The target is a HEPN domain-containing protein from Micrococcales.

Target sequence: MASKTLEIFNRLVAQTYELEAAASSAEVEGPPGIAPILRRSAFLLTVAALDSYFHERAISLLGECAKKGGEDAQRVASYVGKSVSEVSSDLGSSYIRLQLSFKTLVAPKNIDKFLMALGHSAEDAWLAVAFNLSSRPDRLRRYLEIVYDRRNQIAHEADWDVARFDFRPMERAHLEDCLLAVTNLVEKFDQYLEANK

Starting nanobody, numbered sequentially along the chain: QVQLVESGGGSVQAGGSLRLSCAASGSLSSMNFLGWYRQAPGKQRELVAAIVDGTMIYYADFVKGRFTISRDNAKNTVYLQMNSLKPEDTAVYYCKADKRIGKDSLSKYSYWGQGTQVTVSS

Backbone model:
Amino acid sequence: MASKTLEIFNRLVAQTYELEAAASSAEVEGPPGIAPILRRSAFLLTVAALDSYFHERAISLLGECAKKGGEDAQRVASYVGKSVSEVSSDLGSSYIRLQLSFKTLVAPKNIDKFLMALGHSAEDAWLAVAFNLSSRPDRLRRYLEIVYDRRNQIAHEADWDVARFDFRPMERAHLEDCLLAVTNLVEKFDQYLEANK
Amino acid sequence: QVQLVESGGGSVQAGGSLRLSCAASGSLSSMNFLGWYRQAPGKQRELVAAIVDGTMIYYADFVKGRFTISRDNAKNTVYLQMNSLKPEDTAVYYCKADKRIGKDSLSKYSYWGQGTQVTVSS
């Protein structure tokens, strides 16, 4: 039941576990302060893996929808701003990939638009995923916002905390919580998408 | 540590009813998720019904209208009333309870029962 894209995601996440192992070693043997740098890098890569997972699943599933024709192809065409003939053509996957390159698919609103382009109820999709994570849609959506905000703090602010005149802490527990949550979220979304192709 | 013990399984003819019970050794009122899962031979475990945060109730599409999840906090017990049973409902049924660790985290402690067999013959 696991998609090929999930397999690739899991291999990307395995690399971030290697970065955590290096960070733990550096706390014992390395220069002071290197462990948080390694963990911020692992956090960025984890979020990149999550975003890449959704991008590649979206390209694949929307491409399949476009090939079905009819209302499915019309939804895909509308979503990517192209004609039905364009998205159904041999270049359809390239048009879809280009359009999605402008979107962050960690953002819940953009996941909603992707699900609706597939012909799914976004509300029903989030309910199914959330219940399989023993949670609610609003908690999952809030968690993705928190993860995305922290990614932006690292990427755009170098994780500097002006109020403290120091870097924001990045401890092992922070990274491990993100790794576990993102992995579980991706697995349950993959199960949903496979079951509702 | 919370222990969950399922009971009420057994064999029944199609169209029949069973009521599953899941007794907890600790307080169920502190749990943020109470759910029933099932696993048929050769298949993955799947969510059947759940109560989230004491108020939000979920039923899988394959059981809507036939099953009812409920709880009795005084008895620390979760129930699954199963009506109009079909051979496709044959599975081991598991109770799960989760306690959320943090407000802004998806981390939780999960407690599973041992399962109870439900067999529906035609």

All structures and outcomes here are computed, so they describe predicted binding and have not been measured.

## Variant 1: positions 56 and 104

The binder mutations M56E and D104L give a much poorer predicted binder than the starting design, which remains the parent sequence. In the parent, M56 of CDR2 lies against target F131 and R136, while D104 of CDR3 touches target I146. The variant has no reliable pose to inspect. A charged glutamate may be a poor neighbour for the F131 ring, but either mutation could be responsible.

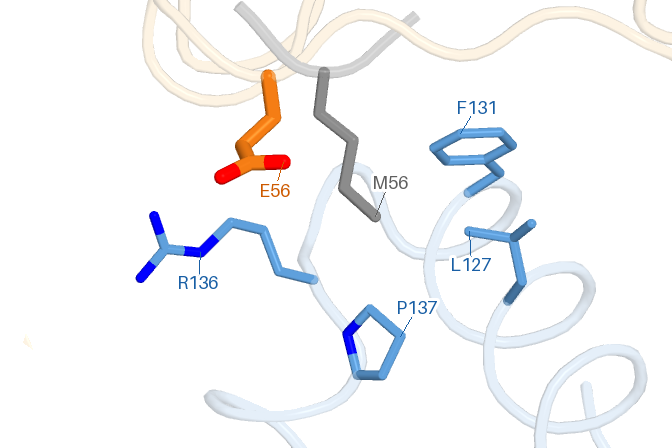
M56E near target L127, F131, R136 and P137, with the old side chain gray, the new one orange and target residues blue. Dashes in these pictures mark polar contacts in a single prediction; some don't hold up in repeat predictions, and the text doesn't count them.

## Variant 2: positions 100 and 103

With R100W and K103P in CDR3, predicted affinity increases greatly. Binder R100 sat against target R139, bringing like charges together. W100 rests on target S135, R136 and R139 and hydrogen-bonds to the S134 backbone. K103 had no stable contact, and P103 only grazes target R142.

The backbones of binder G102 and S105 gain hydrogen bonds to target R139, although binder D53 loses its salt bridge to it. Replacing a repelled charge with a broad ring plausibly helps, and proline may stiffen the loop. Both mutations enter the parent sequence.

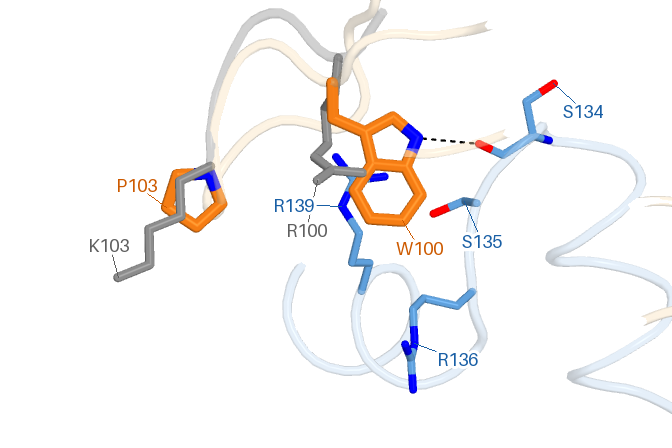
R100W and K103P with target S134, S135, R136 and R139.

## Variant 3: positions 98 and 102

D98E and G102F, both in CDR3, come out far behind in the prediction and are dropped. E98 still hydrogen-bonds to target S134, and F102 keeps the backbone bond to target R139. However, binder K96 loses its hydrogen bond to S134 and K108 no longer lies against it. The longer acid or the added ring may disturb the arrangement around this serine.

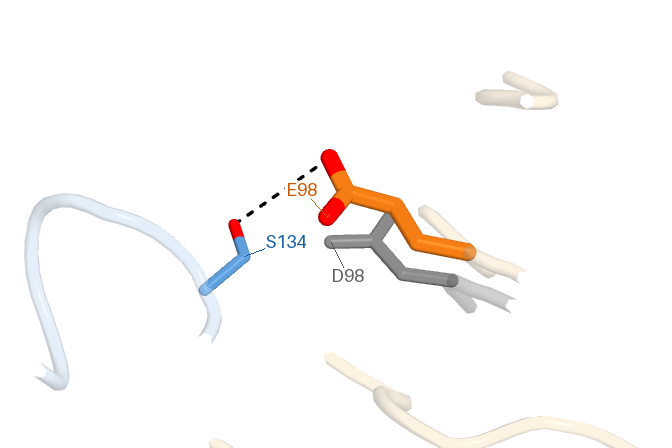
D98E beside target S134.

## Variant 4: positions 50 and 53

After A50S and D53I in CDR2, the modelled interface deteriorates sharply, so the parent stands. Binder A50 touched target F131, and D53 formed a salt bridge with target R136. No dependable pose emerges, but the chemistry suggests possible costs: serine brings a polar group to an aromatic surface, and isoleucine cannot balance an arginine's charge.

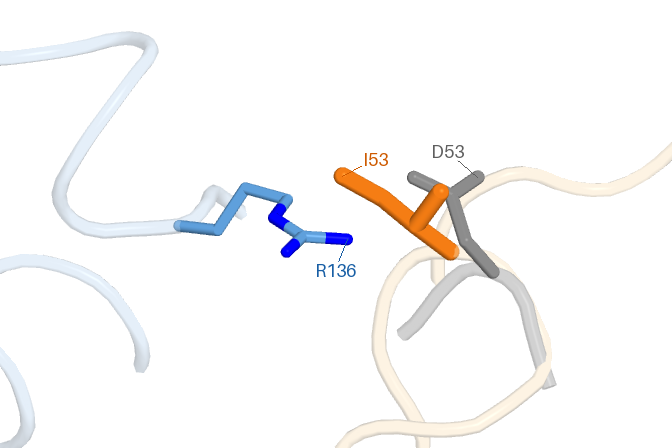
D53I near target R136, with the variant laid onto the earlier design's pose.

## Variant 5: positions 57 and 106

I57V and L106I make a far poorer predicted binder, and neither is kept. Binder I57 in CDR2 only brushed target F131, and valine loses that contact. In CDR3, L106 nestled among target R139, L140, Y143 and A181. Isoleucine keeps Y143 and A181 and reaches L180, but leaves R139 and L140. Since these side chains are isomers, the shift suggests that this largely hydrophobic site is sensitive to shape.

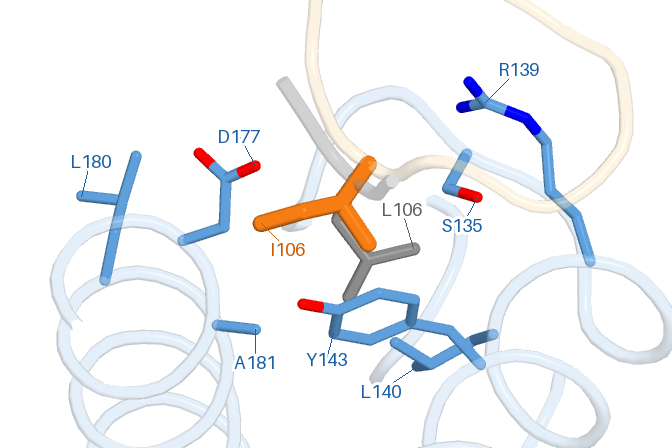
L106I among target R139, L140, Y143, L180 and A181.

## Variant 6: positions 58 and 106

Predicted affinity decreases steeply with Y58K and L106W, leaving the parent unchanged. Binder Y58 in CDR2 lay against target F131; lysine touches both F131 and L127, but puts a charge where a ring was. W106 gives up target R139, keeps L140, Y143 and A181, and adds L133, L180 and a backbone hydrogen bond to D177. Binder K108 switches from packing against target S134 to hydrogen-bonding with it. These broader contacts do not explain the decline, though lost aromatic packing or an oversized tryptophan might.

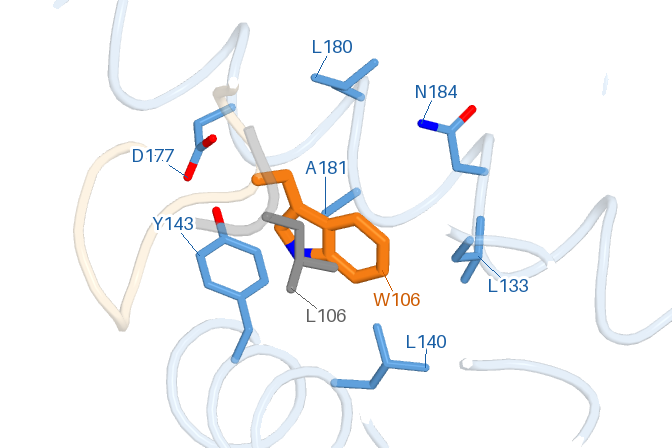
L106W among target L133, L140, Y143, D177, L180 and A181.

## Variant 7: position 105

On its own, S105R in CDR3 comes out behind in the prediction and is not adopted. The binder's backbone bond to target R139 persists, and the serine's hydrogen bond to target D177 becomes a salt bridge. That looks favorable, so the contacts leave the result unexplained. In general, a surface salt bridge may not repay the cost of restraining and desolvating a long, charged side chain.

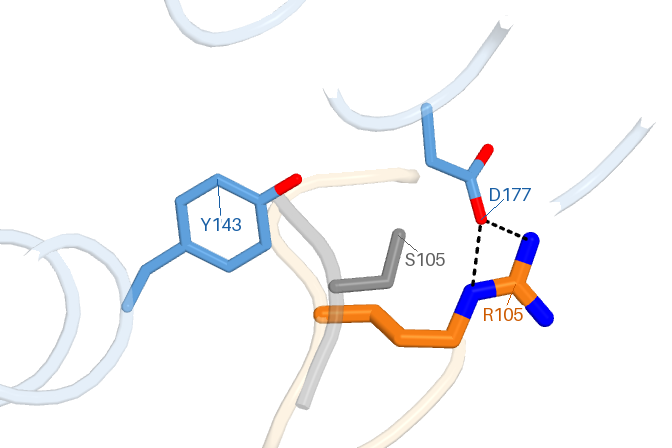
S105R beside target Y143 and D177.

## Variant 8: positions 102 and 104

The CDR3 pair G102T and D104S yields a poorer predicted binder and is discarded. T102 retains the backbone bond to target R139, and both new residues hydrogen-bond to target D177. S104 also touches target Y143, but abandons the aspartate's salt bridge with R142 and its contact with I146. The new polar bonds apparently do not compensate for leaving that patch, or for losing glycine's flexibility.

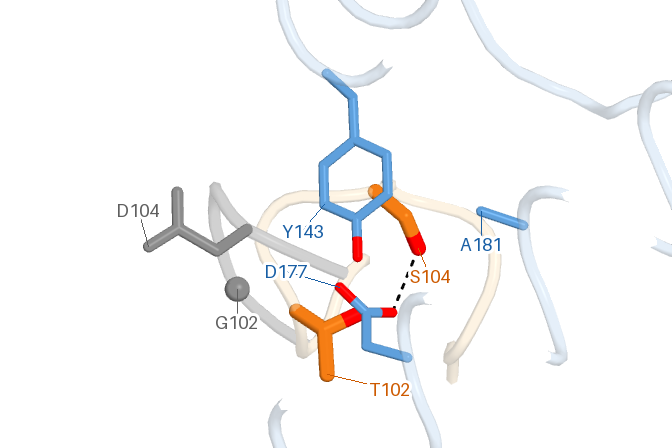
D104S and G102T with target Y143, D177 and A181, the old binder laid onto the new pose.

## Variant 9: positions 52, 105 and 107

When V52A, S105R and S107L are combined, the modelled interface improves, and all three join the parent sequence. In CDR2, the smaller A52 still touches target F131 and R136, while binder Y58 gains contact with target L127. R105 keeps its backbone bond to target R139 and forms a salt bridge with D177. L107 packs against D177, where serine made a hydrogen bond.

Because S105R alone was unfavorable, the gain presumably depends on one or both companions. Alanine may let CDR2 settle closer, or leucine may shelter the salt bridge.

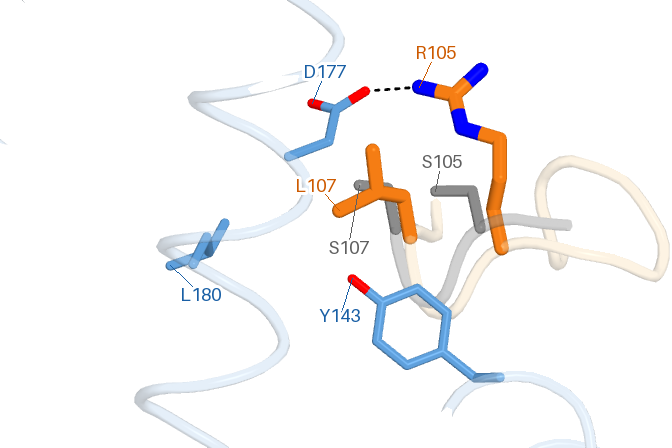
S105R and S107L with target Y143, D177 and L180.

## Variant 10: positions 33, 53 and 56

F33M, D53T and M56Y together fall far behind in the prediction and are rejected. In the parent, F33 of CDR1 touches target F131 and S134, D53 pairs with target R136, and M56 spans target L127, F131 and R136. The variant cannot be placed with confidence. Removing a ring and a charge while adding bulk could disrupt this patch in several ways.

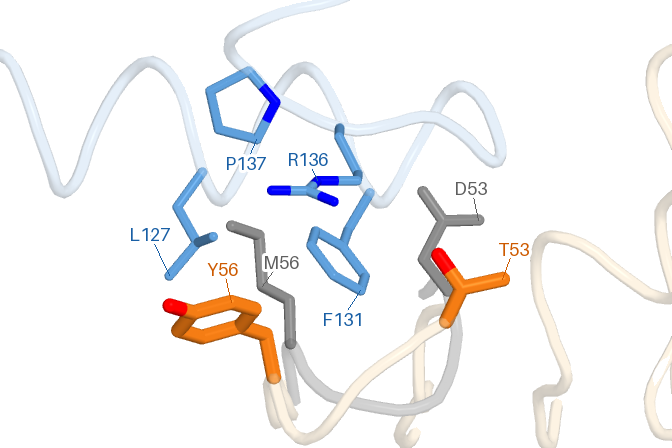
M56Y and D53T near target L127, F131, R136 and P137, with the variant laid onto the earlier design's pose.

## Variant 11: position 108

K108T in CDR3 is a better predicted binder and becomes the parent sequence. The lysine lay against target S134, whereas threonine only skims L133 and S134. Elsewhere in the binder, D98 gains packing against target S134, L106 against L185 and L107 against A181, although Y37 loses a hydrogen bond to S134. The shorter, neutral side chain seems to help indirectly, by letting its neighbours fit more closely.

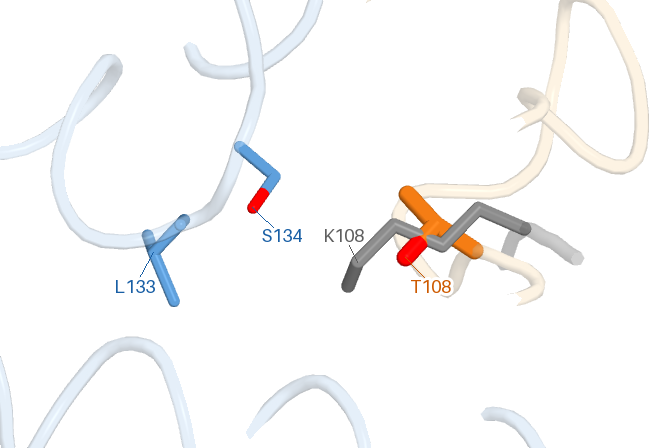
K108T beside target L133 and S134.

## Variant 12: positions 33, 105 and 106

With F33L, R105K and L106V, predicted affinity decreases greatly, and the parent is retained. The whole pose shifts. Binder L33 touches target L127 and F131 but leaves S134. K105 lacks the salt bridge to target D177, bonding through its backbone to R136. V106 leaves the hydrophobic site and makes only a backbone bond to target R139.

Binder A52 and D53 also lose their contacts, while Y37, Y58 and K96 find new ones. Even conservative mutations can apparently dislodge a binder when several contact points change together.

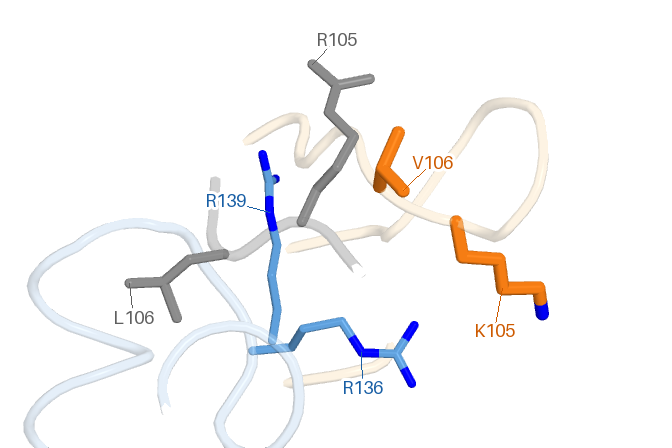
L106V and R105K with target R136 and R139, the old binder laid onto the new pose.

## Variant 13: position 100

The single mutation W100L makes a much poorer predicted binder, so tryptophan stays. Leucine touches only target R139, losing S135, R136 and the hydrogen bond to the S134 backbone. Binder D53 regains its salt bridge with R139, but D104 leaves target I146 and R105 loses its bonds to R139 and D177. Hydrophobicity alone seems insufficient here: the indole's breadth and NH group probably help hold CDR3 in place.

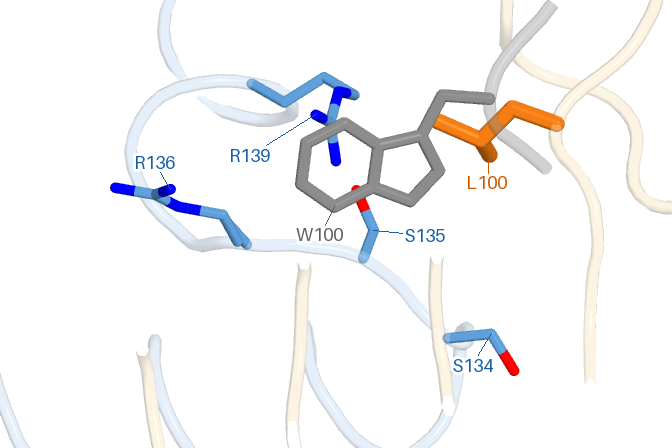
W100L with target S134, S135, R136 and R139.

## Variant 14: positions 52, 100 and 105

Under the reversions A52V, W100R and R105S, the modelled interface deteriorates markedly, and none is kept. Binder V52 adds target S135 to its contacts, but R100 again meets the like charge of target R139, and S105 has no stable partner. Despite some gains elsewhere, binder F33, L47 and Y58 lose contact with target F131, N132 and A128, respectively. Losing tryptophan is a likely contributor, given variant 13.

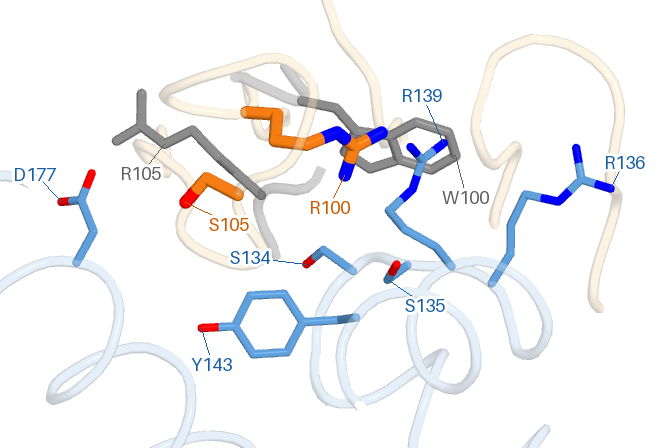
W100R and R105S with target S134, S135, R136, R139, Y143 and D177.

## Variant 15: positions 33 and 58

F33W and Y58R come out far behind in the prediction, and the parent carries on. Binder F33 and Y58 both bordered target F131, with F33 also touching S134 and Y58 covering L127 and A128. The variant has no trustworthy pose. Tryptophan may be too large, and arginine, like lysine earlier, may suit this nonpolar surface poorly.

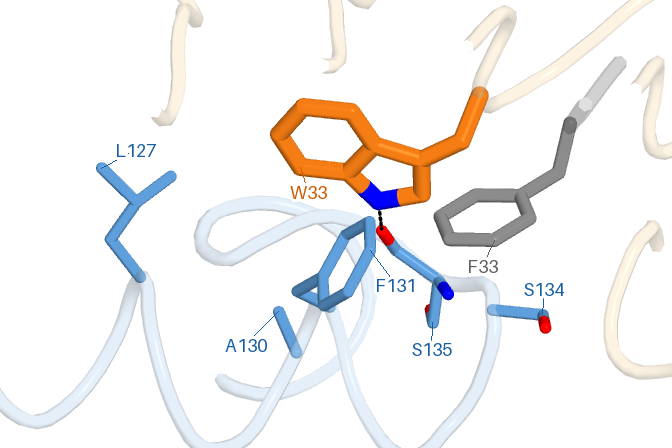
F33W near target L127, A130, F131, S134 and S135.

## Variant 16: positions 52 and 56

A52V with M56D is a far poorer predicted binder and is set aside. Binder V52 keeps target F131 and R136, but D56 loses F131 and scarcely reaches R136. Binder F33 and A50 also leave F131, and L47 leaves target N132; new contacts from L106 and T108 to target R139 do not compensate. A short acid appears unable to replace methionine's nonpolar surface, even near an arginine, though valine may share the blame.

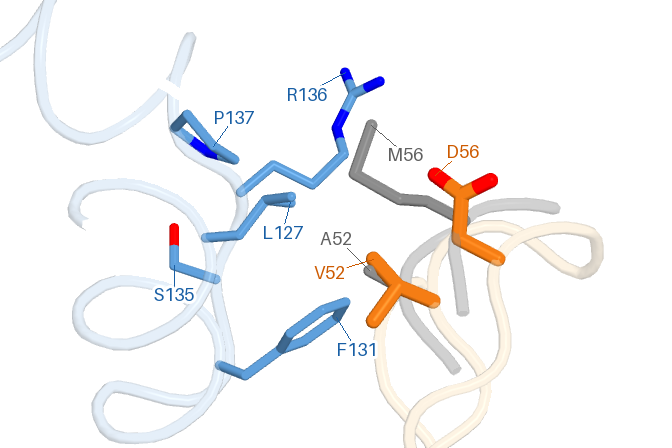
A52V and M56D with target L127, F131, S135, R136 and P137.

## Variant 17: position 100

Predicted affinity decreases sharply with W100Q, which is not carried forward. No credible pose remains to compare with the tryptophan's contacts along target S134, S135, R136 and R139. Glutamine can donate a hydrogen bond but has no ring. Together with W100L, this suggests that neither a donor nor a nonpolar side chain is enough alone.

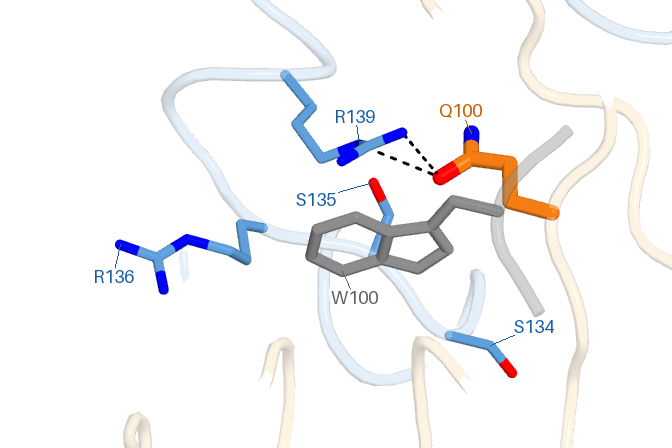
W100Q near target S134, S135, R136 and R139.

## Variant 18: positions 103 and 104

P103Q and D104W leave predicted affinity essentially unchanged, so the parent is kept. Binder P103 only grazed target R142, while Q103 makes a backbone hydrogen bond to R139. W104 gives up the salt bridge with R142 but lies across target R139, R142 and I146. The new contacts may offset the lost charge pair, suggesting some freedom in how this patch is covered.

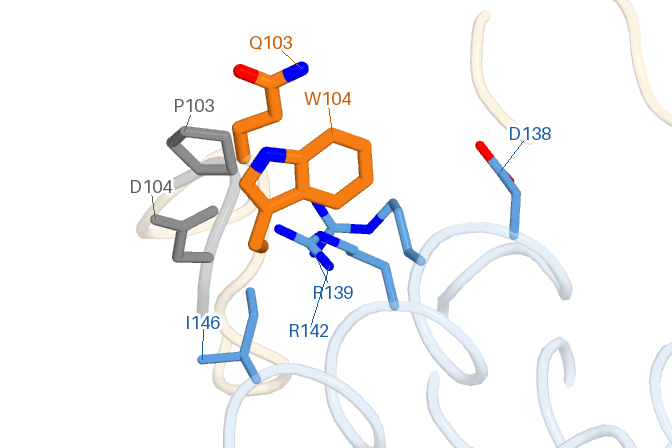
D104W and P103Q with target D138, R139, R142 and I146.

## What the target wants from a binder

The best design is variant 11, carrying V52A, R100W, K103P, S105R, S107L and K108T. It is a much better predicted binder than the starting nanobody, and its interface is modelled with confidence.

Final sequence: QVQLVESGGGSVQAGGSLRLSCAASGSLSSMNFLGWYRQAPGKQRELVAAIADGTMIYYADFVKGRFTISRDNAKNTVYLQMNSLKPEDTAVYYCKADKWIGPDRLLTYSYWGQGTQVTVSS

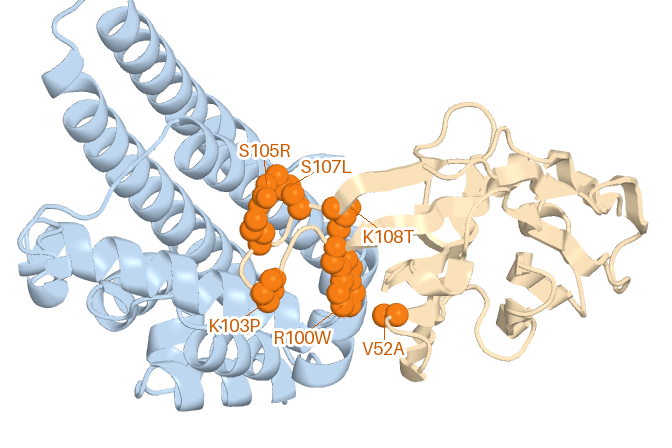
The final complex, with the target pale blue, the binder pale orange and side chains that differ from the start as orange spheres.

The predictions favor tryptophan at binder position 100, covering the target's S134–R136 loop and R139. This is the clearest preference, since leucine and glutamine are each much worse as single mutations. Around target F131, they favor uncharged packing from binder F33, L47, A50, A52, M56 and Y58, with D53 balancing target R136. Binder K96 and D98 supply hydrogen bonds to target S134, and threonine is preferred to lysine at 108.

On the neighbouring helices, the predictions favor binder L106 against target L140, Y143, A181 and L185, with L107 alongside. R105 pairs with target D177, but is favored only in combination with A52 and L107. Positions 103 and 104 appear more adaptable, perhaps provided that target R142 and I146 stay covered.

The predictions argue against a positive charge at binder position 100, charges at 56 or 58, removing the acid at 53, and replacing F33 or L106, although most of this evidence comes from combined mutations. They favor a close fit over simply adding hydrogen bonds or salt bridges.